The target is a stress-response A/B barrel domain-containing protein from Aeromicrobium.

Target sequence: MTQVVHTVLFELDPEQPDAVDAAVDALRALRSLPGVISMTVGPNVSPEGLAQGYTHALVAVFGSAADRDHYLTAPEHVAAVELLQPCLRHVAVVDVDVDVDVEA

Starting nanobody, numbered sequentially along the chain: EVQLLESGGGEVQPGGSLRLSCAASGFPLSDYAMHWYRQAPGKQREWVSTITTAGTTYYAESVKGRFTISRDNAKNTLYLQMSSLRAEDTAVYYCARSFSYDVRGTVWGQGTLVTVKP

In silico complex, binder last:
């Protein structure tokens, strides 16, 4: 079966701390949506000097591309994206298909 | 032409109330998330409140419980009802329409001044 690893990098504006807090809380709440196997949202703690301005990341695993597509159109996801608008400077998205063996 | 025009600002005593309006033209408010921001003298513009396309409302912690964002789609007007006003609420208030992830496409109003007397 093919899972999808959905990776989103955000540059969130540190001059908008209340908006950042609200947006991160809304993103974390998306973990409970149908089809989300796992989700992590948090600040970028990379020490390498290669962050390129990205301050936060969301990494989610979906059971299928169909689950990812349903998630993207969910009302809760749309609201979280709209709540990002006050603090979002840049965003990058990379989705990767992962073949996994189903274990009993 | 896409425009936003704020009104309703003025001077108010601490504990008082004001209702700000933001008249939109050139687009239907219902198609966009709408935001209020404020900028106090010498400070960066800060987010105050958002109403999503679905009508869900969000507030900065400093105004939660005191401010209410709403809209009237028939009048194409966004509102901010402010109550229990404090001196730190003194600022120019802006409404804004954002467009998806492209913050460079944000449309701003000209602002309306709110002064809460010390």
């Amino acid at each position: 079966m093919t899972q999808v690893v959905h990776t989103v990098l955000f540059e969130l504006d540190p001059e908008q701390p209340d908006a950042v807090d609200a947006a991160v809380d809304a993103l974390r709440a998306l973990r409970s949506l149908p089809g989300v196997i796992s989700m992590t949202v948090g600040p970028n703690v990379s020490p390498e000097g290669l962050a390129q301005g990205y301050t936060h990341a969301l990494v989610a695993v979906f059971g299928s591309a169909a689950d990812r597509d349903h998630y993207l159109t969910a009302p809760e996801h749309v609201a979280a994206v709209e709540l990002l608008q006050p603090c979002l400077r840049h965003v990058a998205v990379v989705d990767v298909d992962v073949d996994v063996d189903v274990e009993a | 032409e896409v425009q936003l025009l704020e009104s309703g600002g003025g001077e108010v005593q601490p504990g008082g109330s004001l209702r700000l309006s933001c008249a939109a033209s050139g687009f239907p408010l219902s198609d966009y998330a709408m935001h209020w921001y404020r900028q106090a003298p010498g400070k960066q513009r800060e987010w105050v409140s958002t109403i999503t396309t679905a009508g869900t409302t969000y507030y900065a912690e400093s105004v939660k419980g005191r401010f209410t964002i709403s809209r009237d789609n028939a009048k194409n007007t966004l509102y901010l009802q402010m109550s229990s006003l404090r001196a730190e609420d003194t600022a120019v208030y802006y409404c804004a329409r954002s467009f998806s992830y492209d913050v460079r496409g944000t449309v701003w109003g000209q602002g309306t001044l709110v002064t809460v007397k010390p």

None of these binders has been made or tested, so every structure and binding effect here is a prediction.

## Round 1: A33G, S100P and V103P

Where does a variant with A33G, S100P and V103P stand against the starting nanobody? About level in predicted binding, so the start remains the parent sequence.

In CDR1, glycine gives up most of alanine's contact with target E82. In CDR3, position 100 loses its backbone hydrogen bond to target Q85, while P103 settles against target L88. Elsewhere, binder E61 gains a backbone hydrogen bond to target D18, but binder H35 and S98 lose contacts with Q85, and Y101 leaves L88. The changes appear to cancel.

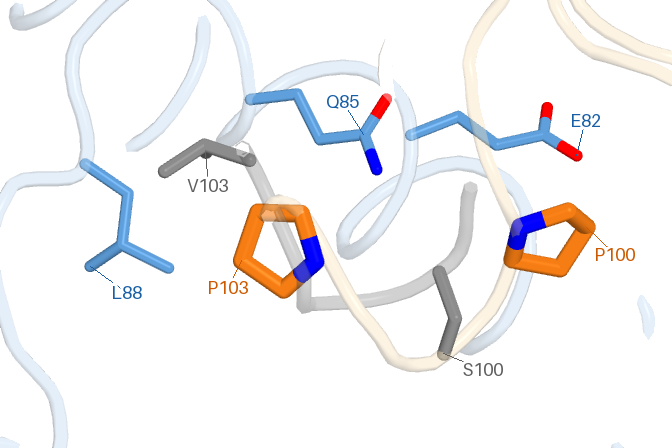
V103P and S100P near target E82, Q85 and L88, with old side chains in gray, new ones in orange and target residues in blue. In every panel, a dashed line is a polar contact in that particular model; the text counts only contacts that most of the models share.

## Round 2: T53N

Suppose we introduce T53N. Is binding predicted to drop? Yes, sharply.

T53 in CDR2 rests against target E82 and hydrogen-bonds to it through both backbone and side chain. Asparagine can also donate hydrogen bonds, but its different shape may fit this glutamate poorly. The variant has no reliable bound structure in which to check that.

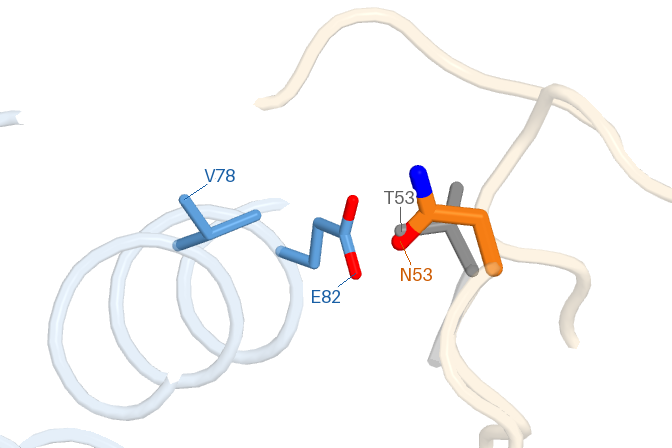
T53N overlaid on the parent complex, beside target V78 and E82.

## Round 3: A33H

Would you keep A33H or drop it? Drop it, because predicted binding suffers badly.

The small methyl group of binder A33 sits against target E82. A histidine ring probably crowds that glutamate, although the modelled variant never settles convincingly on the target.

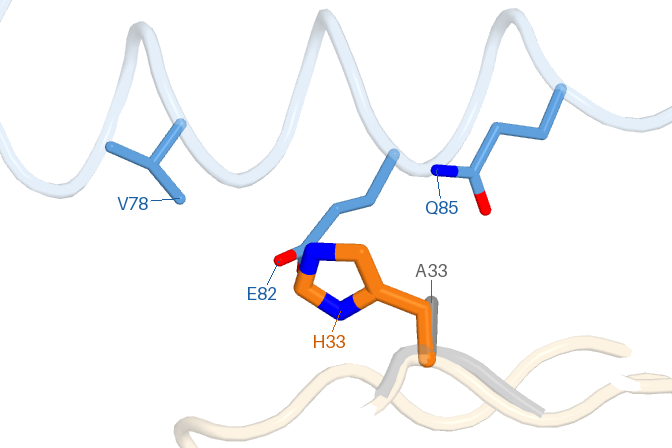
A33H overlaid on the parent complex, near target V78, E82 and Q85.

## Round 4: T50Y, T53K and Y58R

Where does the combination of T50Y, T53K and Y58R land relative to the parent sequence? Far below it in predicted binding.

In the parent's CDR2, T50 and Y58 both lean on target L83, while T53 holds target E82. The mutations bring a bulky ring and two positive charges to this patch. Lysine could in principle pair with E82, but no dependable complex emerges, and the loss can't be assigned to any one change.

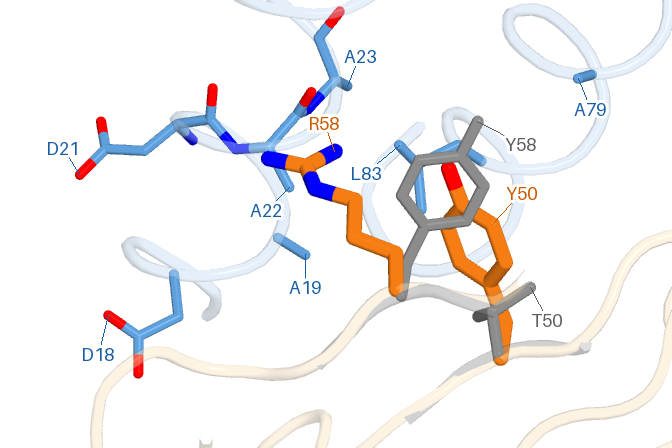
T50Y and Y58R overlaid on the parent complex, with target residues including A22, A79 and L83.

## Round 5: T53A

A quick check on T53A: gain, loss or wash? A large predicted loss.

Alanine keeps the backbone of binder position 53 but has no side-chain group that can hydrogen-bond to target E82. The variant's placement becomes uncertain, which suggests that a polar partner for this glutamate matters.

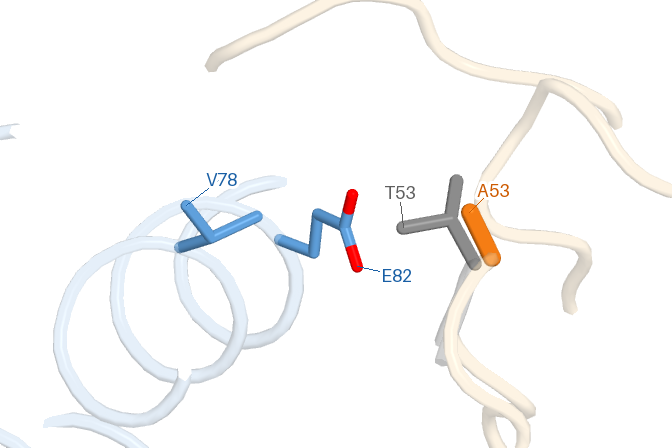
T53A overlaid on the parent complex, beside target V78 and E82.

## Round 6: H35N, T52N and S98V

How should a variant with H35N, T52N and S98V rank against the parent sequence? Far lower, according to the prediction.

All three binder loops change. In the parent, H35 hydrogen-bonds to target Q85 and touches P86, T52 lies against target A79 and E82, and S98 meets Q85. Disturbing any of these could be costly, and without a trustworthy new structure we can't say which contacts survive.

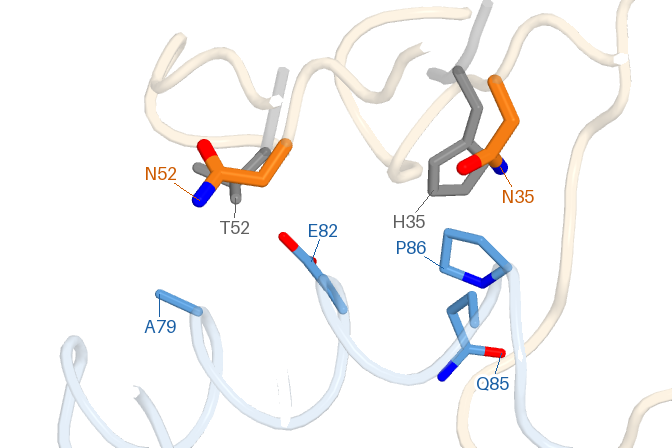
H35N and T52N with target A79, E82, Q85 and P86.

## Round 7: T53G

Where does T53G stand relative to the parent sequence? Far behind in predicted binding.

Glycine removes the whole side chain that binder T53 offers to target E82, and no clear binding arrangement remains. Extra loop flexibility may contribute, but the alanine result suggests that losing the side-chain interaction is enough.

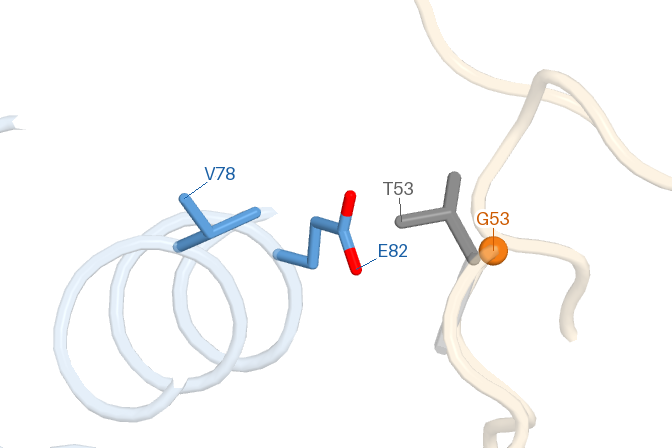
T53G overlaid on the parent complex, beside target V78 and E82.

## Round 8: T53N, F99H and Y101L

Assume T53N, F99H and Y101L go in together. Is binding expected to fall? Yes, steeply.

In CDR3, F99 only grazes target Q85, while Y101 spreads across target V81, L88 and V91, a greasy patch that leucine might cover less well. The new contacts can't be established. T53N is already very damaging alone, so this round says little about the other two mutations.

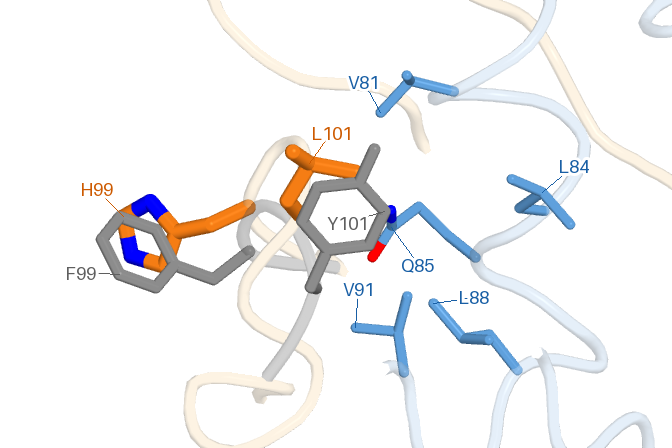
Y101L and F99H with target V81, L84, Q85, L88 and V91.

## Round 9: T52N

Is T52N one to keep or to drop? One to drop, as computed binding is much weaker.

Binder T52 nestles against target A79 and E82. Asparagine trades its compact branch and methyl group for a more polar amide, plausibly a poor neighbour for alanine. That inference rests on the parent's contacts, since the variant can't be placed with confidence.

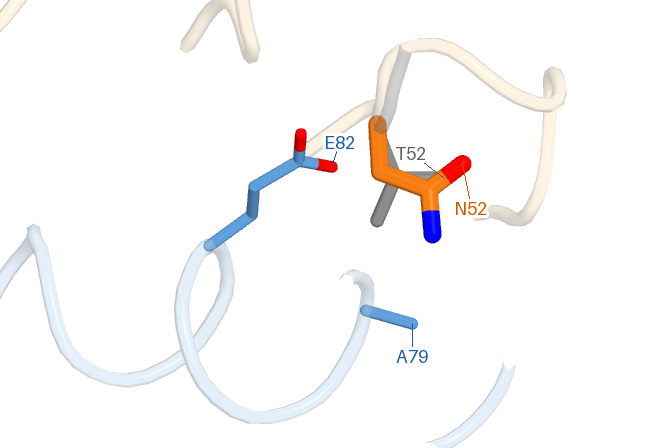
T52N overlaid on the parent complex, next to target A79 and E82.

## Round 10: T50M

Where does T50M land against the parent sequence? Its predicted binding is far below.

Binder T50 touches target L83, so a hydrophobic methionine sounds like a reasonable match. It is also much longer than threonine, and the space may only admit a short side chain. There is no reliable model of the complex to confirm this.

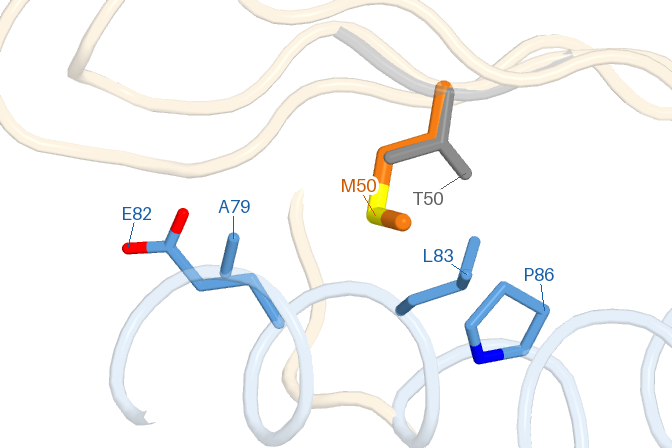
T50M overlaid on the parent complex, near target A79, E82, L83 and P86.

## Round 11: T52V

Is T52V a gain, a loss or a wash? A large predicted gain, and this variant becomes the parent sequence.

Binder V52 touches the same target residues as threonine, A79 and E82, so the contacts alone don't explain the jump. Valine has nearly threonine's shape, with a methyl in place of the hydroxyl. It likely suits A79 and the carbon stretch of E82 better, and avoids the cost of burying a polar group.

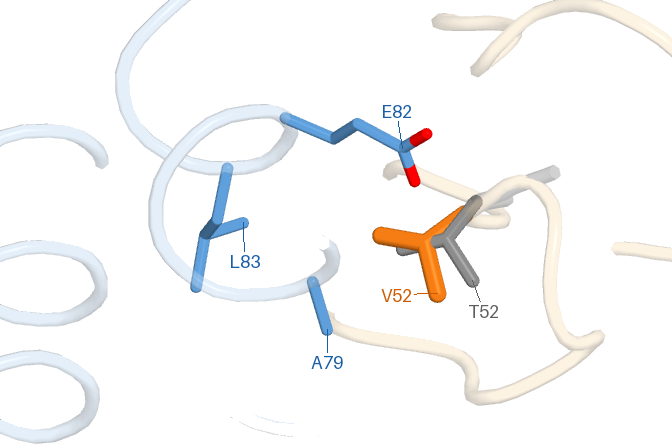
T52V with target A79, E82 and L83.

## Round 12: P28T, S100P and V103P

How does adding P28T, S100P and V103P rank against the parent sequence? Above it in predicted binding, and all three mutations carry forward.

Position 28 in CDR1 has no lasting target contact before or after, and position 100 brushes target Q85 either way. Position 103 goes from resting on target L88 to skimming L88 and R89, and binder H35 loses its hydrogen bond to Q85. None of this accounts for a gain. The prolines may stiffen CDR3 in a useful shape, but no mutation is isolated here.

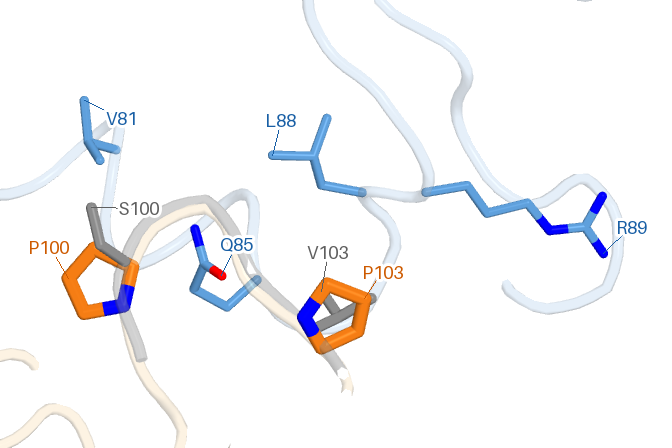
V103P and S100P with target V81, Q85, L88 and R89.

## Round 13: F99V

Where does F99V stand against the parent sequence? Ahead in predicted binding, so it takes over as the parent.

Phenylalanine and valine both make only glancing contact with target Q85, leaving the improvement unexplained at the interface. Perhaps the smaller, branched residue favors a suitable CDR3 conformation next to P100.

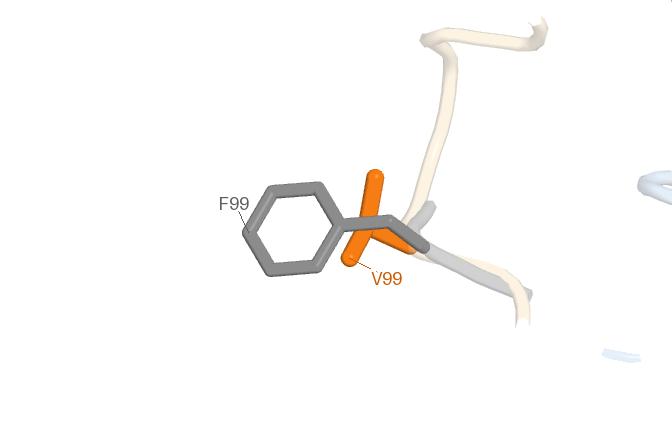
F99V, with no target residue close enough to be drawn.

## Round 14: T50N, T53G and Y58E

Suppose T50N, T53G and Y58E are introduced. Does predicted binding drop? Yes, by a lot.

The binder's two CDR2 contacts with hydrophobic target L83 become an amide and an acid, and position 53 loses the side chain that engages target E82. No credible bound arrangement results. T53G alone is very harmful in round 7, so the other two needn't be responsible.

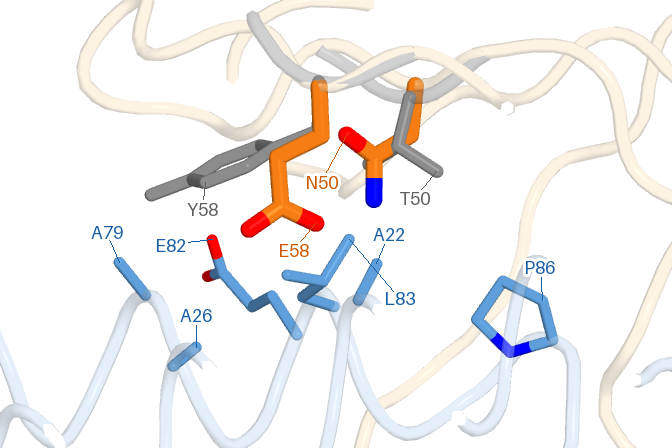
Y58E and T50N overlaid on the parent complex, with target residues including A22, E82 and L83.

## Round 15: Y58S

Would you keep Y58S or drop it? Either would do, since predicted binding hardly shifts. The parent sequence keeps Y58.

The tyrosine lies against target L83, whereas serine only just reaches target A22 and L83. Binder V52 shifts its contact from target A79 to L83, binder E61 gains a backbone hydrogen bond to target D18, and binder S98 hydrogen-bonds to target Q85 as Y101 loses its backbone bond there. These adjustments may make up for the missing ring.

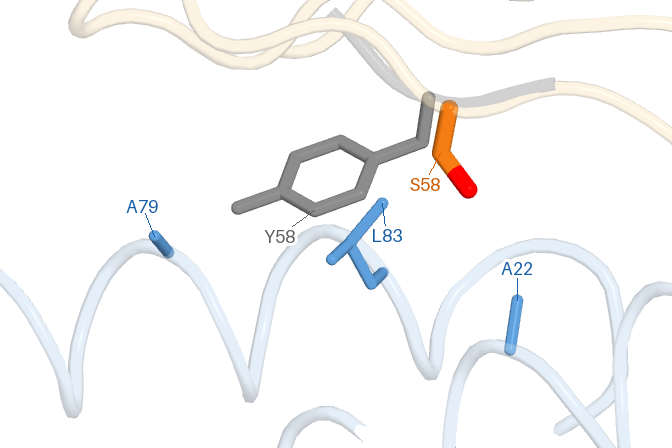
Y58S with target A22, A79 and L83.

## Round 16: T53R

Where does T53R land relative to the parent sequence? On par in predicted binding, so T53 stays.

Binder R53 preserves the backbone hydrogen bond and close contact with target E82, and replaces threonine's side-chain hydrogen bond with a salt bridge. This suggests that the position needs a good partner for E82, which more than one residue can supply. The earlier substitutions here have a weaker parent, though, so the comparison is imperfect.

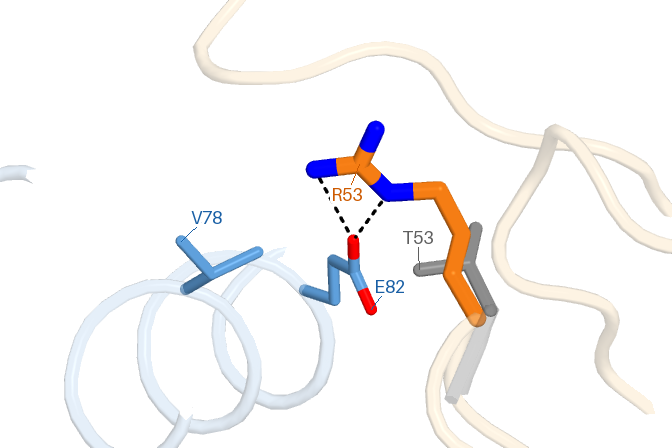
T53R with target V78 and E82.

## Round 17: V52N

A quick check on V52N: gain, loss or wash? A heavy predicted loss, leaving the parent sequence unchanged.

Binder N52 still touches target E82 but lacks valine's contact with A79. At target Q85, binder S98 gains a hydrogen bond while Y101 loses its backbone one. Together with round 9, this points to an amide being a poor fit for the small nonpolar surface at A79.

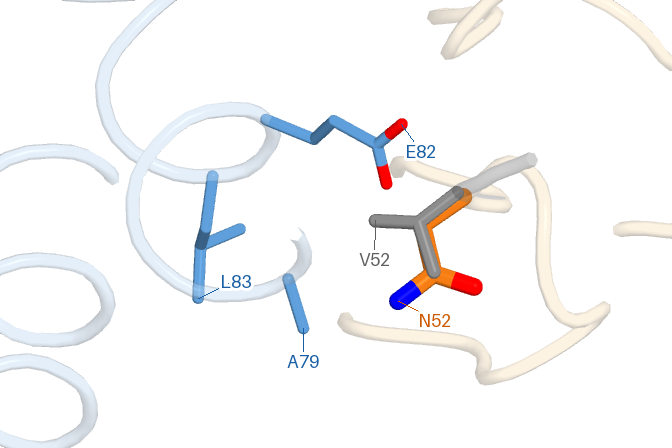
V52N with target A79, E82 and L83.

## What this target wants

The best design comes from round 13 and carries P28T, T52V, F99V, S100P and V103P. It is predicted to bind far better than the start, with a confidently modelled interface.

Final sequence: EVQLLESGGGEVQPGGSLRLSCAASGFTLSDYAMHWYRQAPGKQREWVSTIVTAGTTYYAESVKGRFTISRDNAKNTLYLQMSSLRAEDTAVYYCARSVPYDPRGTVWGQGTLVTVKP

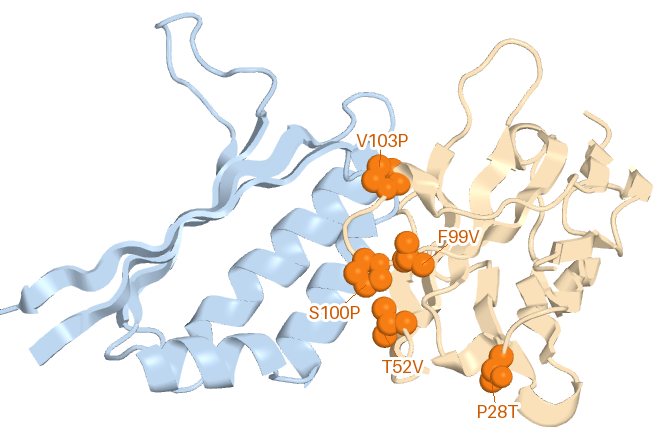
The whole final complex, with the target in pale blue, the binder in pale orange and side chains that differ from the start as orange spheres.

The predictions favor a close fit between CDR2 and the target helix bearing A79, E82 and L83. Binder position 52 does best with compact, nonpolar valine, the clearest single improvement. Position 53 favors a side chain that engages E82, either threonine or, in the improved design, arginine. Positions 33 and 50 appear to need small residues, while position 58 accepts serine as well as tyrosine.

In CDR3, the predictions favor valine at 99, and prolines at 100 and 103 as part of a set with P28T. The ring of binder Y101 covers target V81 and V91. Binder H35, Y37 and W47 gather around target P86, with W47 also reaching the target helix at D18, A19 and A22, and both R45 and W47 make backbone hydrogen bonds to target Q16. None of these supporting residues is mutated alone, so their individual importance is unknown.

The changes to avoid, going by the predictions, are asparagine at binder position 52, asparagine, alanine or glycine at 53, and larger side chains such as histidine at 33 or methionine at 50.